A Helical Minibinder on the Strands of a Bacterial Cytoplasmic Protein

The surface covered by the binder was a stretch of beta strands on a bacterial cytoplasmic protein, possibly a single domain of it. Aliphatic and aromatic side chains lined the strands, with polar residues and loops around them. Against this face lay a helical minibinder of 94 residues.

Target sequence: MRRVLFLASVVCLAVSAGKAQDPVKVDPKHYKVEFENAQVRVLRITYGPHEKSVMHSHPAAVAIFLTDSHGKFTFPDGKSEVRDSKAGQAQWASGETHLPENLADKPEELILVELKAKPAVAKPAAKKRGT

Starting binder sequence: DDDDDDEEYSEEAQEELAEILAAVAKRFPKEKDMLYFILAAVFLRLNDPDMSPEEILEIAVALSKNPKKYEKLFKKHGEDPRAFSKALKKEAKS

The two are predicted to dock like this:
Amino acid sequence: MRRVLFLASVVCLAVSAGKAQDPVKVDPKHYKVEFENAQVRVLRITYGPHEKSVMHSHPAAVAIFLTDSHGKFTFPDGKSEVRDSKAGQAQWASGETHLPENLADKPEELILVELKAKPAVAKPAAKKRGT
Amino acid sequence: DDDDDDEEYSEEAQEELAEILAAVAKRFPKEKDMLYFILAAVFLRLNDPDMSPEEILEIAVALSKNPKKYEKLFKKHGEDPRAFSKALKKEAKS
Repeated sequence: MRRVLFLASVVCLAVSAGKAQDPVKVDPKHYKVEFENAQVRVLRITYGPHEKSVMHSHPAAVAIFLTDSHGKFTFPDGKSEVRDSKAGQAQWASGETHLPENLADKPEELILVELKAKPAVAKPAAKKRGT
Repeated sequence: DDDDDDEEYSEEAQEELAEILAAVAKRFPKEKDMLYFILAAVFLRLNDPDMSPEEILEIAVALSKNPKKYEKLFKKHGEDPRAFSKALKKEAKS
């Protein structure tokens, strides 16, 4: 008789203090890693019809939709919004903590390119631009 | 406000990156090829900020013609993004 299942459940309940949950760890059914290096992590994200995740976080990312998408995103404050995208679209996604749900009667699939740390060239500390 | 320097990515950079990636996704709708072009565009944009969207797309198009060699470049250089960006540009010229 094993209590290992209880410990795994505790991990899901033990939200990291001050750090939001990684979707690959808390929802591996829907979030799989395709590629990763020091600058990016690329996820393949799949949801069956009407499937939903758990609350998790992404850094800034680019989402590339492989299917049409009709989803509800619920935020930590309890508010939600519906987002629609078409296959072939790419969108900037600011860093966000959310709970996604596929509202469609069909599967949804997208690629998410998560941007890790800013590269040194992407963040010039311009004190003053001549303004 | 106007000079808070150092937000993560300026609004202009966000819009430009999204436009580049949308153009890539629309041109290369096949799932595997699209992923490699998206990654190439992202790395080039992040590591060569002066490169125009047109140059990035041309490199992505050139790389799309040899996706297995491209995958090897990811495996070889993927943990060093600057080296990877240079390798992408060099490979696109060959």

All structures and binding effects described here came from prediction rather than measurement.

At the start, the binder's first helix lay over target residues V62, G88 and W92. Its second helix crossed the target's V40, V42, I64 and V113, and residues around its fourth and fifth helices reached the target's F35, N37 and Q39. A script made each candidate by mutating the current lead, the best binder up to that point, and the two were then compared.

With L17T and L35H applied, binding was predicted to be reduced. The binder's L17, in the first helix, had rested on the target's V62, while L35, in the second, had grazed the target's E34, V42 and I111. The candidate could not be placed reliably on the target. More polar side chains plausibly suited this largely nonpolar surface poorly, though neither mutation could be blamed alone. The starting binder remained the current lead.

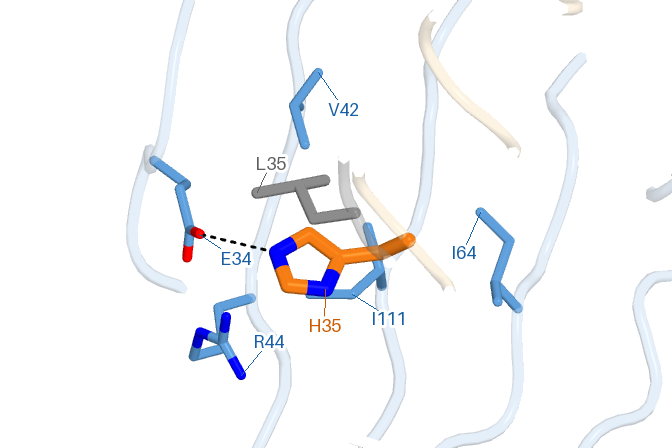
L35H near the target's E34, V42 and I111, with the old side chain in gray, the new one in orange and target residues in blue. Here and below, any dashes link polar atoms that lie close in one sampled model; a bond that most other predictions lack is treated as absent in the text.

Introduced into the starting binder, Q14W was a large improvement for predicted binding. The glutamine in the first helix had met only the target's W92. Tryptophan kept that partner and spread across the target's A60, A61, V62 and L115. Nearby, the binder's E11, A18 and L21 gained contact with the target's W92, V62 and I64, respectively. The broad indole ring probably buried nonpolar surface that glutamine had left uncovered. This candidate became the current lead.

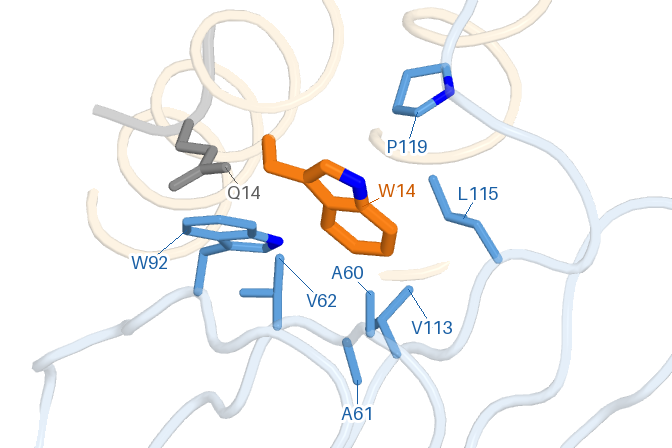
Q14W among the target's A60, V62, W92 and L115.

If Y9R and L21Y were made, the prediction ran, binding would be severely compromised. The binder's Y9, in the opening loop, had no lasting partner in this lead, whereas L21, in the first helix, sat against the target's V62 and I64. No dependable complex emerged. Crowding by the larger, hydroxyl-bearing ring at position 21 was a possible cause, but the arginine could also have contributed. Both mutations were dropped.

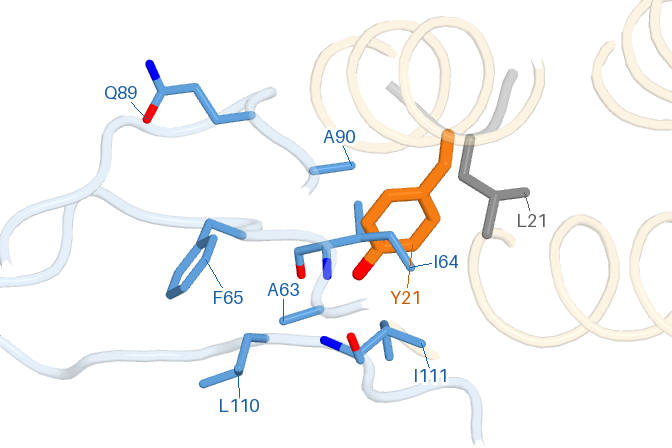
L21Y superimposed on the earlier complex, near the target's A63, I64 and A90.

With F43L and A83E applied, predicted binding was enhanced. In the binder's second helix, F43 had touched the target's F35, N37 and V40, and leucine retained only V40. Position 83, in the fifth helix, stayed clear of the target in both forms. The binder settled differently, bringing its P81 against the target's N37 and A38. The smaller side chain may have allowed that approach, although the mutations were never separated. Both passed into the current lead.

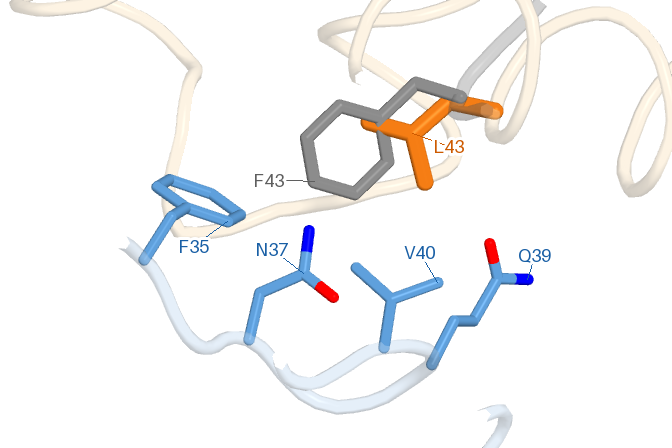
F43L beside the target's F35, N37 and V40.

Introduced into this lead, Y9L was a neutral change for computed binding. The binder's loop tyrosine now lay against the target's L115 and P119, and leucine kept only L115. An aliphatic side chain apparently served about as well as the ring in this arrangement. The lead kept its tyrosine.

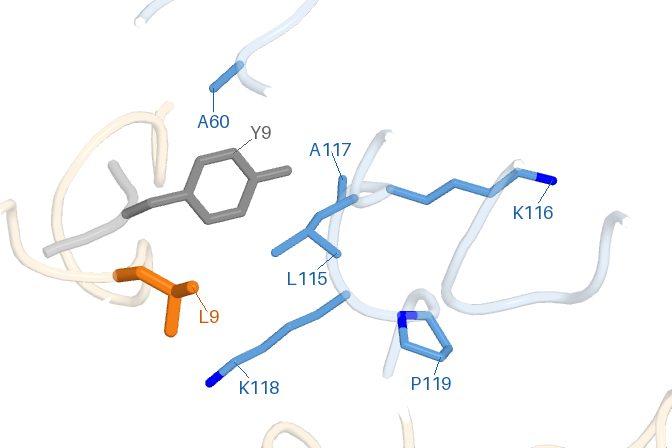
Y9L near the target's L115 and P119.

If E7A and A18V were made, binding was expected to improve. Position 7, in the binder's opening loop, only brushed the target's K118 before and after. In the first helix, A18 had met the target's V62 and Q91, and valine added W92. As the binder repositioned, its E11 formed a hydrogen bond to the target's S94 and its M34 met the target's I64, while W14 withdrew from the target's A60, A61 and V62. Valine's extra methyl groups plausibly filled space beside the target's tryptophan, but their effect was not isolated. The candidate became the current lead with both mutations.

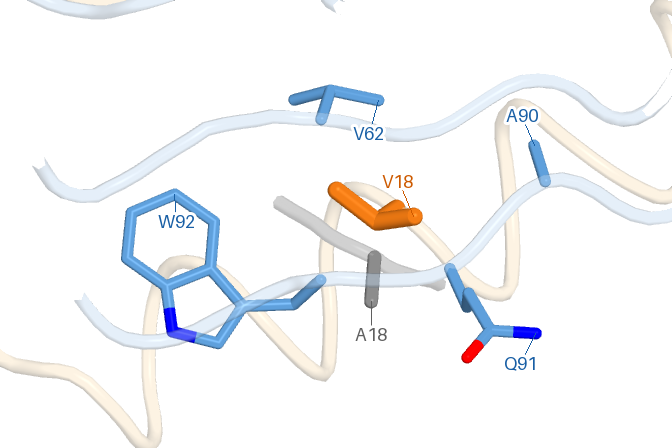
A18V beside the target's V62, Q91 and W92, with the old binder superimposed on the new complex.

With L35I applied, modelled binding was reduced. The leucine in the binder's second helix had rested on the target's V42, whereas isoleucine met I111 instead, and the binder moved. Since the two side chains are alike in size and hydrophobicity, shape was the likely issue: isoleucine branches closer to the backbone and also favors a helix less. Leucine was retained.

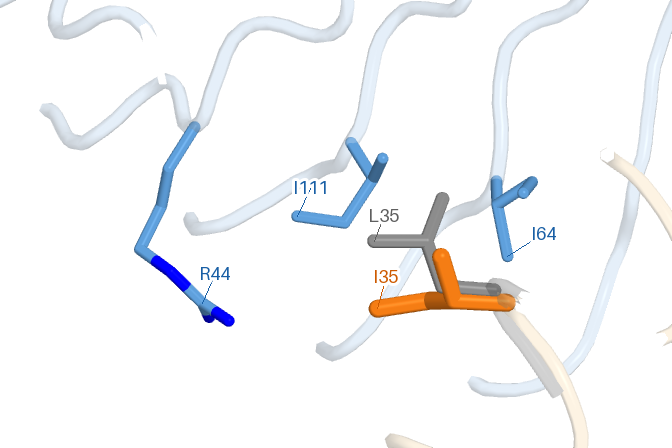
L35I near the target's R44, I64 and I111, with the old binder superimposed on the new complex.

Introduced together, A25Y and L88A were a major setback for predicted binding. Neither binder position had held a steady contact in the lead. The new tyrosine in the first helix reached the target's I64, A87 and G88, while position 88, in the fifth helix, remained apart. In the altered complex the binder's M34 gained the target's L66, but its E11, A22 and E31 lost the target's S94, A90 and L66, respectively. The ring may have levered the binder aside, or the shorter alanine may have loosened its core. Neither mutation was kept.

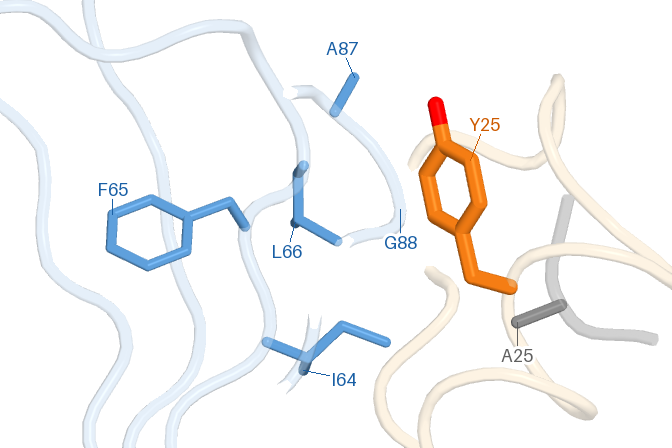
A25Y beside the target's I64, A87 and G88.

If L39T and K75A were made, binding would be compromised, according to the prediction. The binder's L39, in the second helix, had lightly touched the target's V40, V42 and V113. Threonine sat more firmly on V42, and position 75, in the fourth helix, had no partner either way. The binder shifted and gained contacts with the target's E34, V62 and L66, but its E11, E15 and M34 parted from the target's S94, W92 and I64, respectively. A hydroxyl among valines was a plausible liability, though this pair alone could not establish it. The current lead stood.

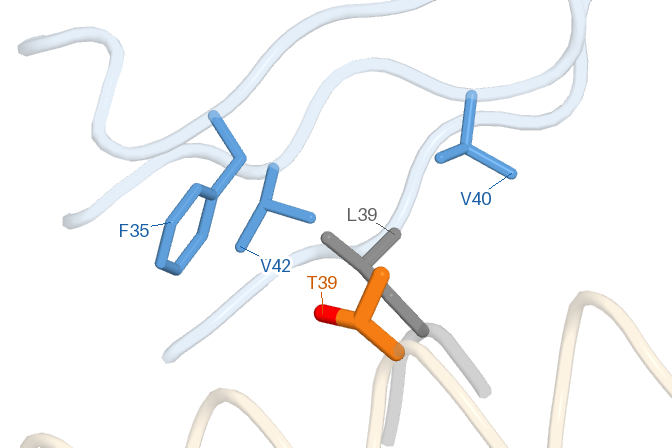
L39T near the target's F35, V40 and V42, with the old binder superimposed on the new complex.

With Y9R and L46D applied, predicted binding fell sharply. In this lead the binder's Y9 nestled among the target's A60, W92, A117, K118 and P119. Arginine instead lay along the target's L115 and hydrogen-bonded to the backbone of K116. In the second helix, aspartate kept leucine's contact with the target's Q39 and added a hydrogen bond. The binder moved, gaining contact with the target's V62 and I111 but losing its E11, M34 and P81 contacts with the target's S94, I64 and A38. The new hydrogen bonds perhaps failed to repay the cost of shielding charged groups from water. Both mutations were discarded.

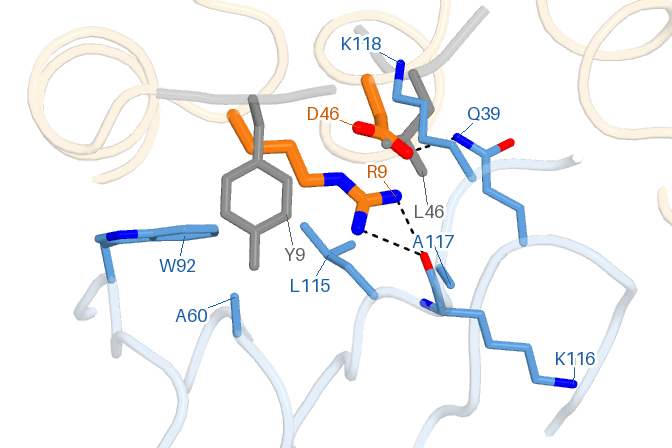
Y9R and L46D with the target's Q39, W92, L115 and K116.

Introduced alone, K75A was a neutral change for modelled binding. Neither lysine nor alanine at this position in the binder's fourth helix engaged the target, which suggested that the earlier loss with L39T and K75A had come from the threonine. The current lead was unchanged.

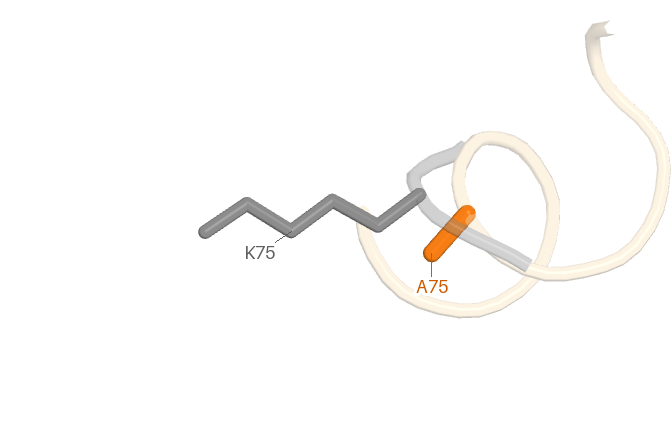
K75A, with no target residue close enough to be drawn.

If D6N and E91M were made, binding was predicted to suffer. The binder's D6, in the opening loop, had just reached the target's K123, and asparagine did not. Position 91, in the fifth helix, had no partner in either form. The binder's K26 gained the target's G88, while its V18 lost the target's W92. Both mutations removed a negative charge, possibly weakening attraction to the target's lysines, but the contacts offered no firm explanation. Neither was carried forward.

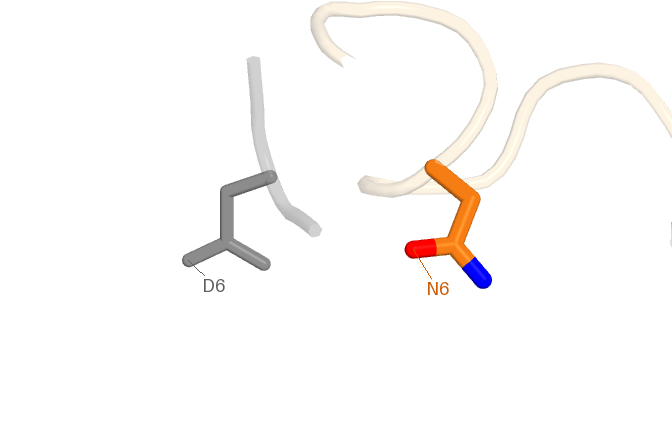
D6N, with the old binder superimposed on the new complex and no target residue close enough to be drawn.

With L39T applied by itself, computed binding was greatly reduced. Threonine met the target's F35 and V42, in place of leucine's light contact with the valine cluster. The binder again moved, picking up contacts with the target's E34, V62 and I111, while its M34 left the target's I64 and its L46 left the target's Q39. Leucine thus seemed to matter more than its slight contacts implied, perhaps as a nonpolar spacer that also supported the helix. Why the loss was greater without K75A was unexplained. The lead kept L39.

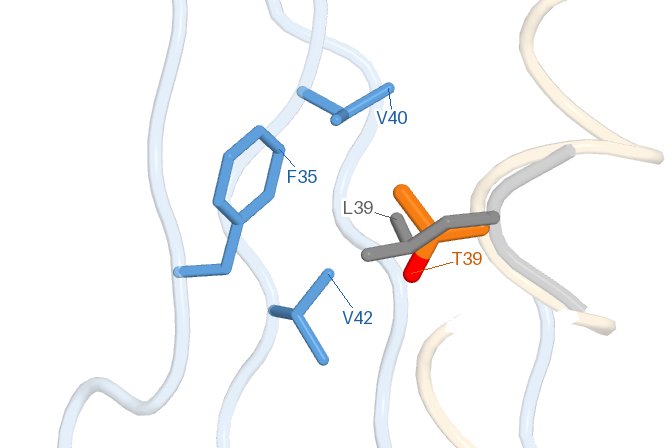
L39T beside the target's F35, V40 and V42, with the old binder superimposed on the new complex.

Introduced as a pair, E11R and L46N were a severe setback for predicted binding. In the binder's first helix, E11 had lain against the target's W92 and hydrogen-bonded to its S94, and arginine preserved only the hydrogen bond. At position 46, asparagine traded leucine's packing against the target's Q39 for a hydrogen bond, and the binder changed position. Lost packing was a reasonable inference, though the charge reversal might also have counted. The current lead was retained.

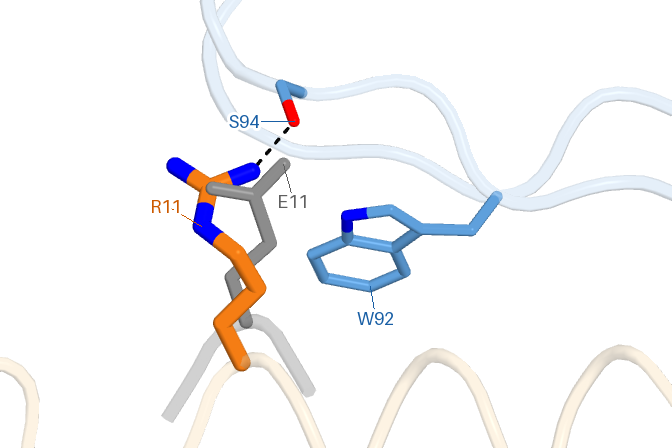
E11R beside the target's W92 and S94, with the old binder superimposed on the new complex.

If F74I and P81Y were made, binding was expected to be badly compromised. Isoleucine in the binder's fourth helix still met the target's F35, as phenylalanine had. In the fifth helix, however, P81 had fitted against the target's N37, A38 and Q39, and tyrosine found no steady partner in the rearranged complex. Compact, rigid proline probably suited this turn better, although the loss of the ring at position 74 could have shared responsibility. Both mutations were set aside.

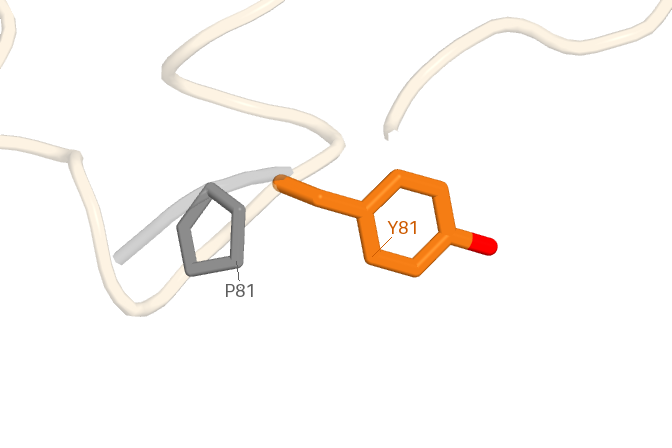
P81Y, with the old binder superimposed on the new complex and no target residue close enough to be drawn.

With V42F applied, predicted binding dropped steeply. The binder's V42, in the second helix, had sat just within reach of the target's V40, V62, V113 and L115. With phenylalanine there, no trustworthy arrangement was found. The space among these residues was probably too shallow for a ring, and valine stayed.

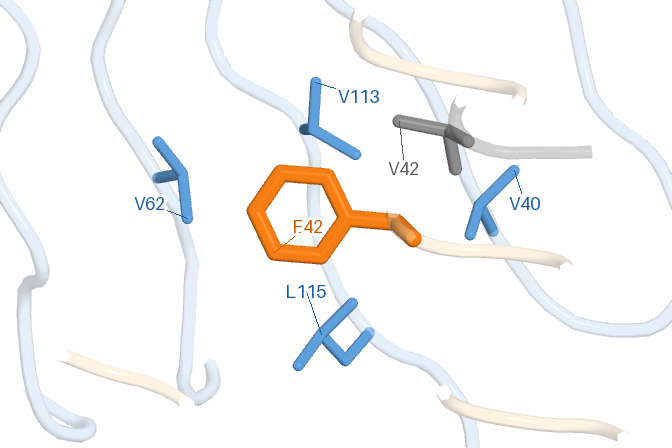
V42F among the target's V40, V62, V113 and L115.

The best design overall was therefore the lead carrying E7A, Q14W, A18V, F43L and A83E. It was predicted to bind far better than the starting binder, and its interface was modelled with confidence.

Final binder sequence: DDDDDDAEYSEEAWEELVEILAAVAKRFPKEKDMLYFILAAVLLRLNDPDMSPEEILEIAVALSKNPKKYEKLFKKHGEDPREFSKALKKEAKS

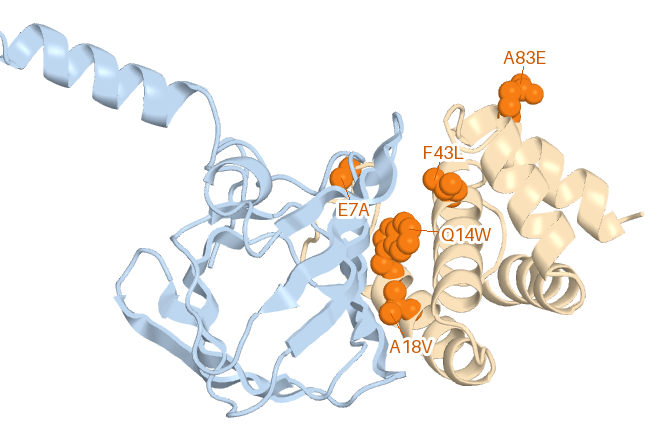
The final complex, with the target in pale blue, the binder in pale orange and the side chains that differ from the start as orange spheres.

Taken together, the predictions favored a binder that gathered around the target's W92. Tryptophan at binder position 14, the only mutation to bring a gain by itself, covered W92 and the target's L115. It was flanked by the binder's Y9, E11, E15 and a small branched V18, with E11 also hydrogen-bonding to the target's S94. Along the second helix, the predictions favored modest nonpolar side chains over the target's valines and I64: the binder's M34, L35, I38, L39, V42 and L43. At the edges, the preferred design used E31 for a salt bridge to the target's R44, F74 against the target's F35, and L46, N47, the G78 backbone and a compact P81 around the target's N37 to Q39.

The predictions argued most directly against isoleucine at binder position 35, threonine at 39 and phenylalanine at 42. With less certainty, because the mutations came in pairs, they also disfavored tyrosine at 21, 25 or 81, arginine at 9 or 11, and polar replacements for the leucines at 17, 35 and 46. What they favored was nonpolar surface matched to the space available, with a large ring where the target had room for one and aliphatic side chains over its valines.